# Interface mutations in a nanobody designed against a Bacteroides DUF4738 protein

The target is a DUF4738 domain-containing protein from Bacteroides, possibly represented here by a single domain.

Target sequence: MKRIIPYLLLPIFLLGMSACHNKNNKQEKKETLAADSVDSAGIRQMQESKNEQKIVMKGKSYHIAIHRVASDSLQRIKTEAGEWFMDNKISLRITLDNRTKIFSKTFTKKSFSSVVPEDFLSHSILEGLVFDKVTASGLNFAASVCYPQTDLYFPIRITIASDGSMSMAKEELMEEAYSEDKN

Starting nanobody (VHH): DVQLVESGGGSVQAGGSLRLSCAASGKTSSIRTMGWFRQAPGKEREGVAAGQGRGGRTYYADSVKGRFTVSLDNAENTVYLQMNSLKPEDTALYYCAASSFYRRNPDIEGYWNYWGQGTQVTVSS

This is the structural model for those sequences.
């Protein structure tokens, strides 16, 4: 069995993505499995996650709060192994030190239907949303949807400008491998 | 569709180097990840290395870390596997594979949509 290498992906710090990490060769009760819980009906879910941090952009301090919680109001996803997973909601709230609300939204995987192909989205759960970096366009966040218990994912970039406007695109982790025009 | 053609296999003494190439043709814009697998006689095929583009994320099996490097040449639609410090246990049929999915850890053989024919690498002691 191939050993499973933890991803050394750039946004490693706030992973909590173990449900979409990798189908392990081991039914281990590692801390990674502790991030998945099984309810009395045998349905798996990711552990609730809360993260708060302060980011300075152009001399202003932004308080960022991200809360992921499994929701039984969302359609469950069945894995290839026949296990059921709950999907998640993720709330993102951004305020200034004076409590001015810059942005507030609760995401579901369907929030990303404009950038994630439907055939991928329908097999996915909303895995994560983490702050990435400040750019000229604003605060960049990395989000992902994934097939539970696999290494398959779809990366999403969210940018929140200082005025609270949001844009999203698929994260450009890889250029399109090749042009349709060949040399 | 996508076609993958490997080359660069051969025989080398332990400690030597080889460079494998995989030329992709067809509708390559559907590819998100390319990787290398190998199958030694009597063993299951295993993932060796994978990459998601220039400067992008790479994966290496523990047994090849520090010795093998995956890289891309977008102008030639070609993925390379530079294999250094070769050992007899690296002897295998090496396959190029491509996936239409973004992959974090491509150890899992499933979900690779396109496969090459394989190129033999033989490392003598």
């Amino acid at each position: 069995m191939k050993r499973i290498i933890p991803y050394l992906l750039l946004p490693i710090f706030l992973l909590g993505m173990s449900a979409c990490h990798n189908k392990n060769n081991k039914q281990e009760k590692k801390e990674t499995l502790a991030a998945d819980s099984v309810d009395s009906a045998g349905i798996r879910q990711m552990q609730e996650s809360k993260n708060e941090q302060k980011i300075v952009m152009k001399g202003k301090s932004y308080h960022i709060a991200i809360h992921r919680v499994a929701s039984d109001s969302l359609q469950r996803i069945k894995t290839e192994a026949g296990e059921w997973f709950m999907d998640n909601k993720i709330s993102l709230r951004i305020t200034l030190d004076n409590r001015t609300k810059i942005f507030s939204k609760t995401f579901t995987k369907k929030s990303f239907s404009s950038v994630v192909p439907e055939d991928f989205l329908s097999h996915s759960i909303l895995e994560g949303l983490v702050f990435d970096k400040v750019t000229a366009s604003g605060l960049n966040f990395a989000a992902s949807v994934c097939y539970p218990q696999t290494d398959l994912y779809f990366p999403i970039r969210i940018t929140i400008a200082s005025d609270g406007s949001m844009s999203m695109a698929k994260e450009e982790l890889m250029e399109e491998a090749y042009s349709e025009d060949k040399n | 569709d996508v076609q993958l053609v490997e080359s660069g296999g051969g025989s080398v003494q332990a400690g030597g180097s080889l460079r494998l190439s995989c030329a992709a043709s067809g509708k390559t814009s559907s590819i998100r990840t390319m990787g290398w697998f190998r199958q030694a006689p009597g063993k299951e095929r295993e993932g060796v290395a994978a990459g998601q583009g220039r400067g992008g994320r790479t994966y290496y099996a523990d047994s090849v870390k520090g010795r093998f490097t995956v890289s891309l040449d977008n102008a030639e639609n070609t993925v390379y596997l530079q294999m250094n410090s070769l050992k007899p246990e690296d002897t295998a049929l090496y396959y190029c594979a491509a996936s239409s999915f973004y992959r974090r850890n491509p150890d899992i053989e499933g979900y690779w949509n396109y496969w090459g024919q394989g190129t033999q690498v033989t490392v003598s002691s």

The site centers on target loop residues D151 and L152 and the strand that follows, Y153 to P155. Around them lie target F120 in a helix, E127 and K170 in strands, and E80 in a loop. Numbering is sequential along each chain and follows no antibody scheme. All structures and binding outcomes here come from computation, not experiment.

Every mutation is in the binder and is made on the running best, initially the starting nanobody.

## 1. G56D and N105S

G56 in CDR2 grazes target L173, and N105 in CDR3 has a backbone hydrogen bond to target D151. The predicted effect is negative. The nanobody cannot be placed reliably, and this design alone cannot separate the two mutations.

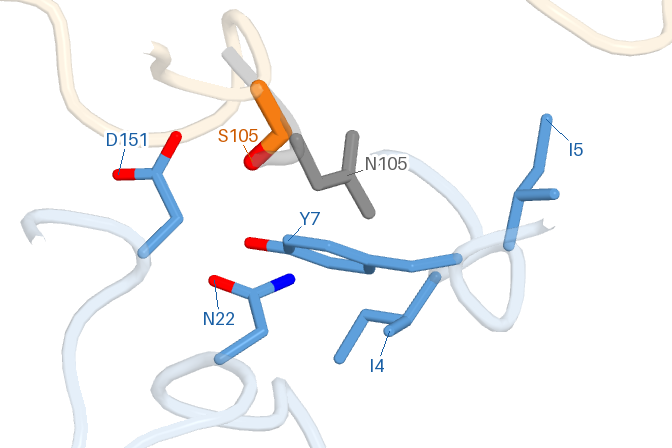
N105S near target N22 and D151, with the old side chain gray, the new one orange and target residues blue. In every panel, a dashed line is a polar contact in that particular model; the text goes by what most predictions agree on, which may be fewer bonds.

## 2. Y102V and N105H

Y102 in CDR3 pairs backbone to backbone with target Y153 and lies against Y153, F154 and P155, while binder N105 bonds to target D151. A large predicted loss follows, with no dependable pose. Valine may cover too little of the strand, though the histidine could also be responsible.

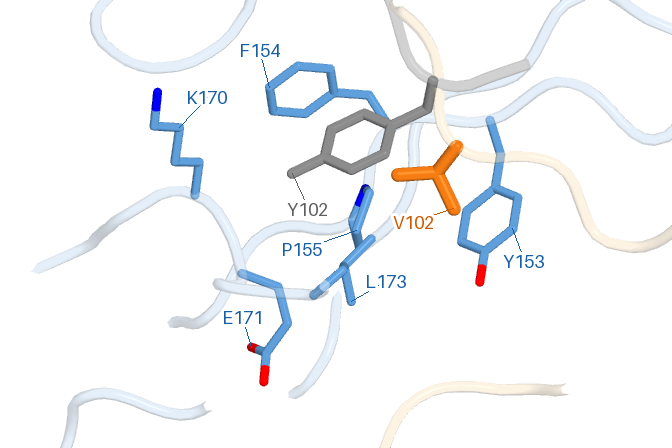
Y102V beside target Y153, F154 and P155.

## 3. R32N and R103F

R32 in CDR1 sits near the like charge of target K170. R103 in CDR3 rests on target D151 and L152, forming a salt bridge with the aspartate. The predicted effect is strongly negative, and the binding mode is uncertain. Phenylalanine cannot keep that bridge, a plausible cause that is not tested alone.

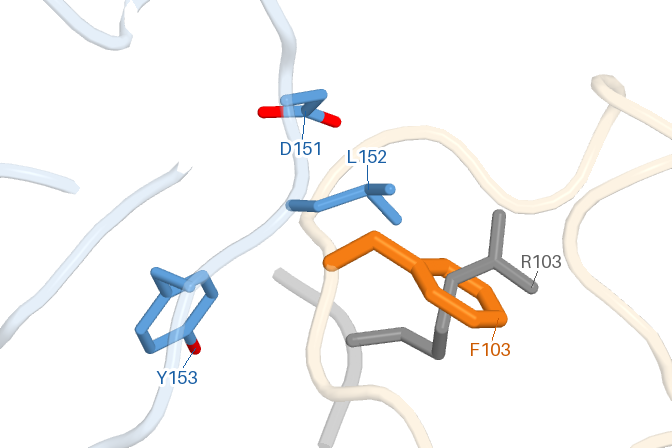
R103F with target D151, L152 and Y153.

## 4. N105S

N105, with its backbone hydrogen bond to target D151, now changes alone. The result is a predicted loss. No trustworthy pose shows why, but the shorter serine could by itself account for the outcome of design 1.

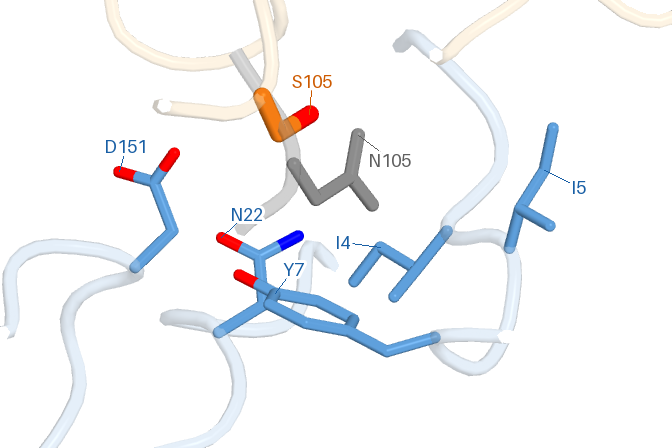
N105S near target Y7, N22 and D151.

## 5. R32K

Lysine replaces the arginine near target K170, retaining the positive charge. The predicted effect is neutral, and the mutation is not kept. The nanobody shifts and K32 has no stable target partner, suggesting that this position contributes little directly.

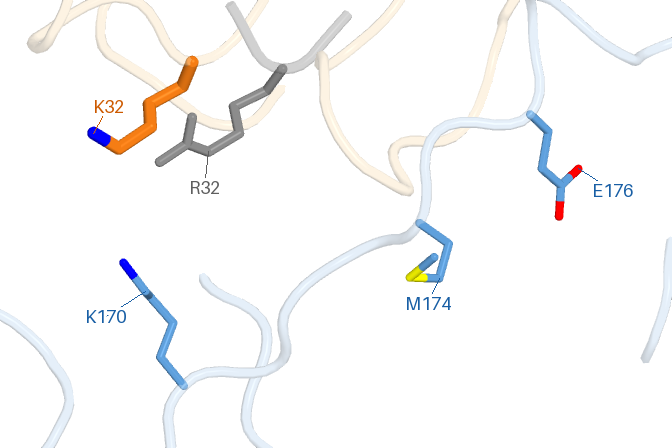
R32K with target K170, M174 and E176.

## 6. G56Y and Y102T

G56, which brushes target L173, gains a ring, while binder Y102 loses the ring lying along target Y153 to P155. This design gives a predicted loss and no well-defined complex. Reduced strand coverage or added bulk in CDR2 could explain it.

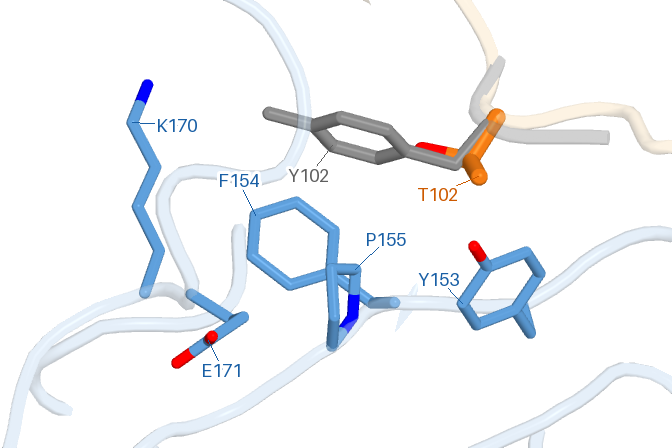
Y102T beside target Y153, F154 and P155.

## 7. R32W and R54K

R32 neighbors target K170, whereas R54 in CDR2 has no persistent contact. The predicted loss is large. With no reliable pose the cause stays open, although bulky tryptophan may be harder to accommodate than lysine at position 32.

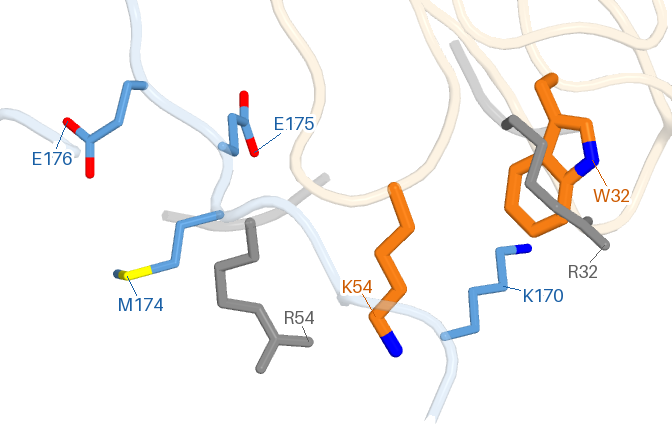
R32W and R54K with target K170, M174, E175 and E176.

## 8. R32L

Leucine removes the binder's positive charge near target K170. Predicted binding is essentially unchanged, so the starting nanobody remains the running best. In an altered pose, L32 finds no lasting partner and binder I108 meets target D151. Relieving the repulsion appears insufficient for a gain.

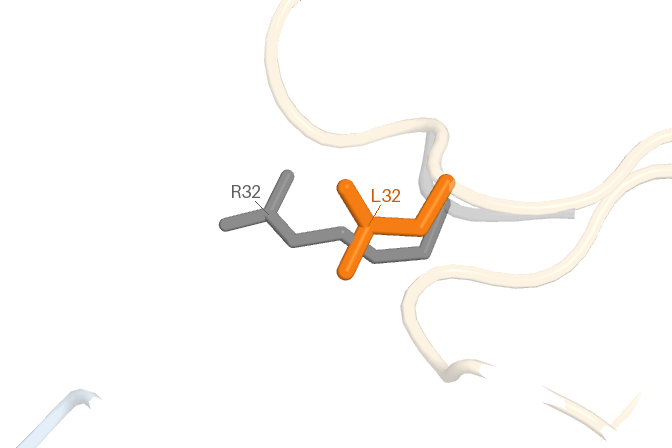
R32L, with no target residue near enough to draw.

## 9. R104K and Y111G

R104 in CDR3 forms a salt bridge with target E127, makes backbone hydrogen bonds with D151 and leans on Y153. Y111, also in CDR3, hydrogen-bonds to target E80 and contacts L152. The predicted effect is sharply negative, leaving the pose unresolved. Glycine deletes a ring and lysine lacks arginine's broad guanidinium group, so either may be costly.

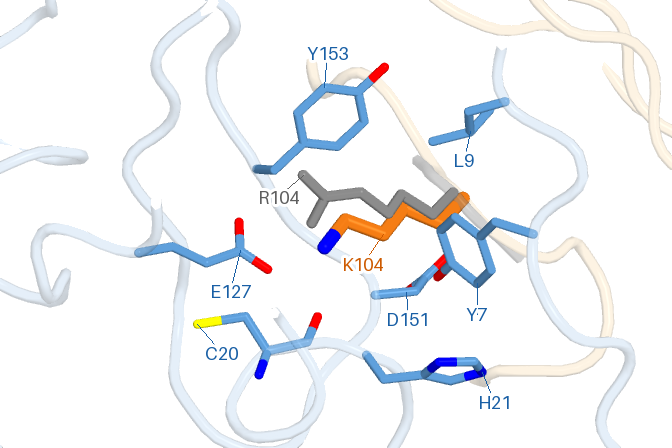
R104K among target E127, D151 and Y153.

## 10. Y102F and Y111F

Both binder tyrosines lose their hydroxyl, Y102 on the target strand and Y111 beside target E80. The outcome is a predicted loss. F102 preserves its strand contacts as the pose moves, but F111 leaves E80 and lies against target I5, T150 and L152. Binder I108 also reaches target D151. The missing E80 hydrogen bond is the likelier cause, though it is not isolated.

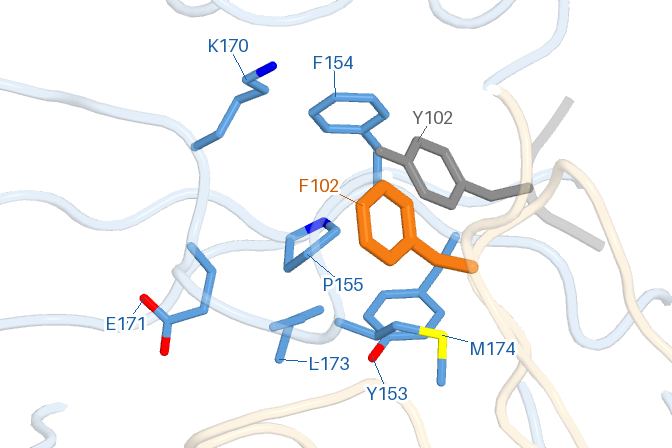
Y102F against target Y153, F154 and P155.

## 11. R32K and E109L

R32, near target K170, changes together with E109, a CDR3 residue without a stable contact. The predicted effect is positive, and this design becomes the running best. Neither new side chain engages the target steadily. Instead the nanobody repositions, so that its D107 forms a salt bridge with target K23, its I108 touches target D151 and its Y102 reaches target L173.

Because R32K alone is neutral, the gain points to E109L, at least alongside K32. Removing a negative charge may help CDR3 settle on this partly acidic surface.

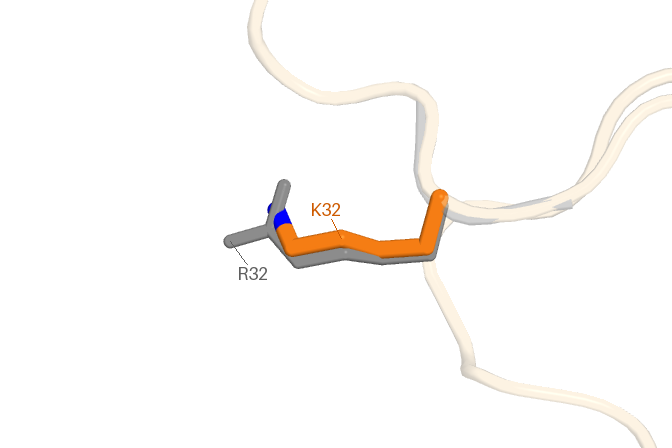
R32K, with no target residue within drawing range.

## 12. R57K and S100K

Neither R57 in CDR2 nor S100 in CDR3 holds a target contact. There is no appreciable predicted change, and neither mutation is retained. The pose moves, but both lysines stay unengaged, which probably explains their tolerance.

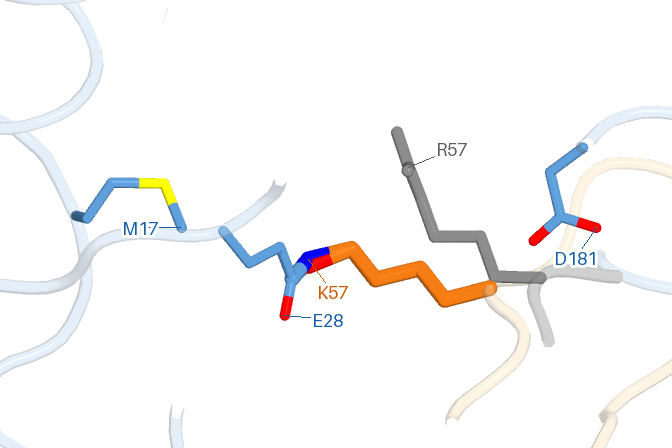
R57K with target M17, E28 and D181.

## 13. T58V

T58 in CDR2, which has no regular target partner, exchanges its hydroxyl for a methyl group. The predicted effect is neutral, leaving design 11 as the running best. Despite some repositioning, the similarly sized valine also remains free, so its hydrophobicity probably goes unused.

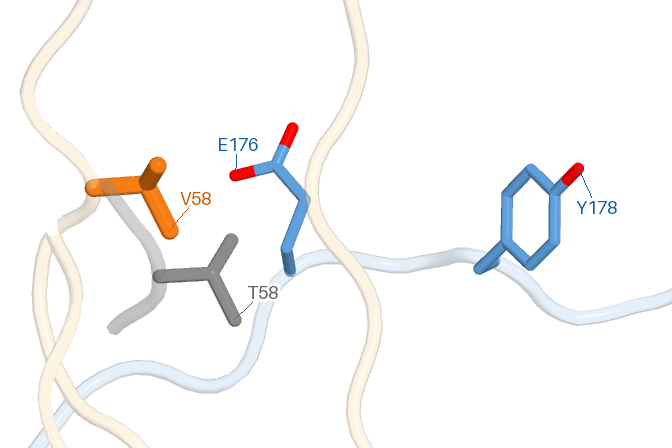
T58V near target E176 and Y178.

## 14. Q52L

In the running best, Q52 in CDR2 rests against target L173. Leucine brings a predicted gain and is carried forward. L52 itself keeps no steady contact, but in the adjusted pose target K23 gains a salt bridge from binder framework residue D62 and packing from binder P106. Binder R104 trades its backbone-to-backbone bond with target D151 for packing there. The benefit thus seems indirect, arising from a closer fit around K23.

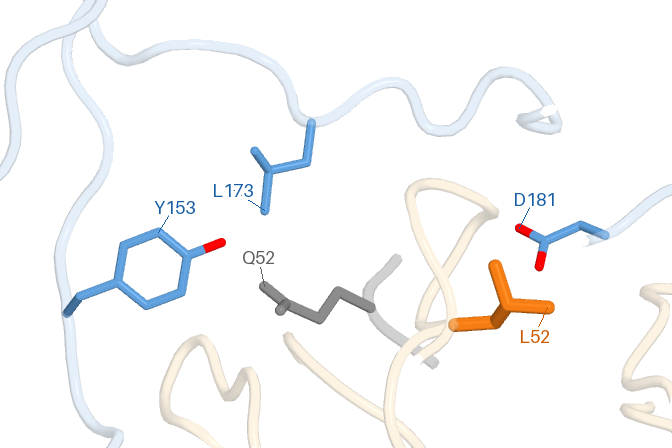
Q52L with target Y153, L173 and D181.

## 15. G56N and F101Y

G56 now skims target M174, and F101 in CDR3 sits on target F120 and L152. The pair produces a predicted loss. Y101 keeps both partners and N56 has no stable one. As the nanobody moves, its Y59 and D62 release target K23, and its R104 leaves target N22 while regaining backbone pairing with D151. The looser hold on K23 may explain the loss, but neither mutation can be singled out.

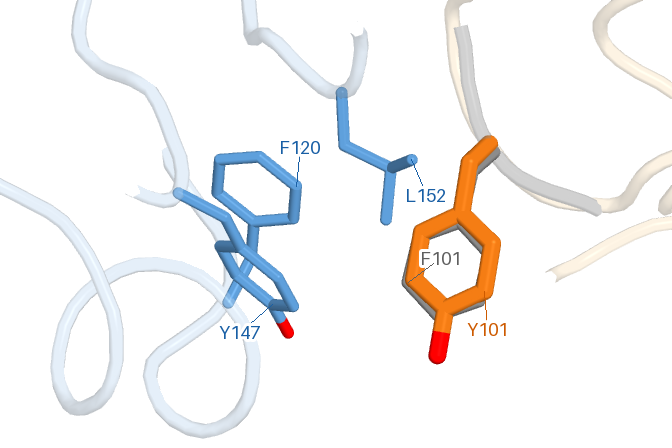
F101Y beside target F120, Y147 and L152.

## 16. N105S

In the running best, N105 lies against target K23 and D151 as well as making its backbone hydrogen bond to D151. The predicted effect is strongly negative. Serine keeps the bond but loses the packing, and binder Y59, D62 and P106 all part from K23 in a displaced pose. Together with design 4, this suggests that asparagine's larger side chain helps seat CDR3.

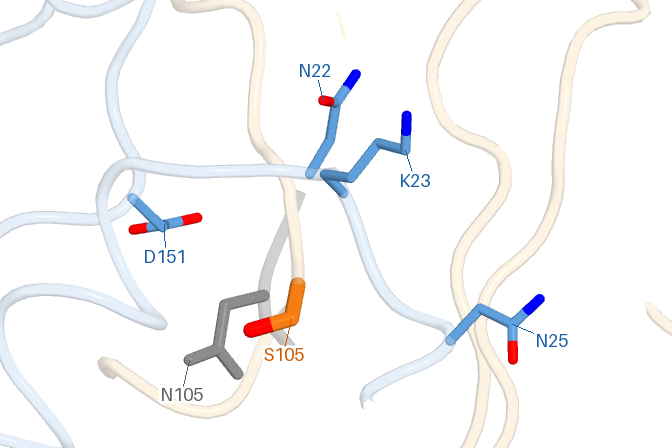
N105S with target N22, K23 and D151.

## 17. T58R and R103K

T58 has no consistent contact, while R103 touches target L152 and forms a salt bridge with D151. A large predicted loss results. R58 stays unengaged, K103 retains the arginine's contacts, and binder R104 recovers backbone pairing with target D151. However, the pose changes and binder Y59, D62 and P106 lose target K23. That probably accounts for the loss, and either mutation could trigger it.

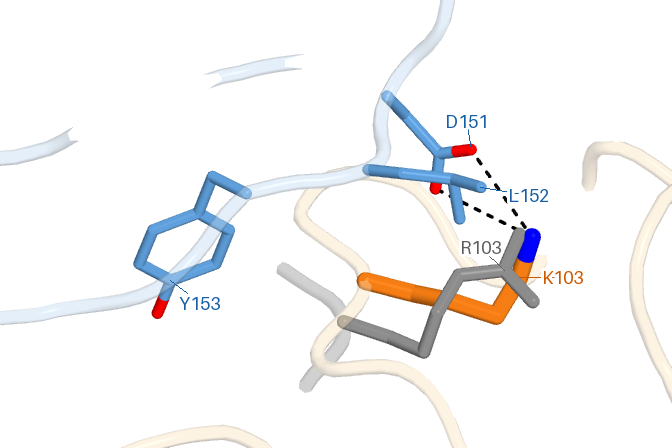
R103K beside target D151, L152 and Y153.

## Overall best and interface preferences

The overall best is design 14, carrying R32K, Q52L and E109L. It shows a large predicted gain over the start, and its interface is modelled with confidence.

Final sequence: DVQLVESGGGSVQAGGSLRLSCAASGKTSSIKTMGWFRQAPGKEREGVAAGLGRGGRTYYADSVKGRFTVSLDNAENTVYLQMNSLKPEDTALYYCAASSFYRRNPDILGYWNYWGQGTQVTVSS

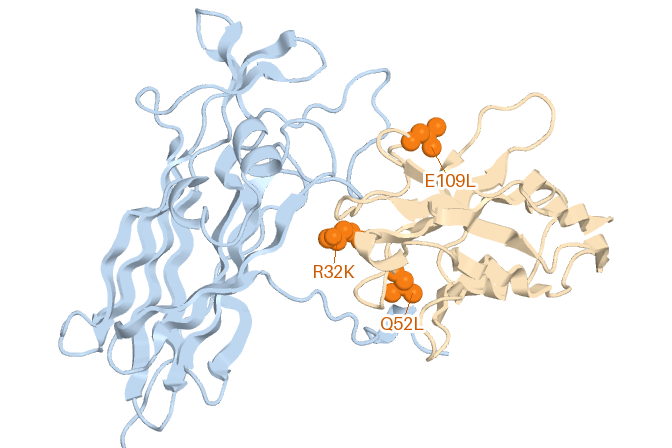
The whole final complex, with the target pale blue, the binder pale orange and the side chains changed by R32K, Q52L and E109L as orange spheres.

The predictions favor an interface carried by CDR3. Its aromatic positions are F101 on target F120 and L152, Y102 along the target strand at Y153 to P155, and Y111, whose hydroxyl appears useful at target E80. Arginines at binder positions 103 and 104 pair with target D151 and E127, respectively, and asparagine is preferred at 105. The best model also surrounds target K23 with acidic binder residues D62 and D107 and packing from Y59, N105 and P106.

Leucines at binder positions 52 and 109 seem to help indirectly, through the pose. The predictions disfavor serine at 105, along with combinations that remove the rings at 102 or 111 or replace the arginines at 103 or 104. Even mutations that preserve their local contacts accompany predicted losses when the nanobody loosens its hold on target K23.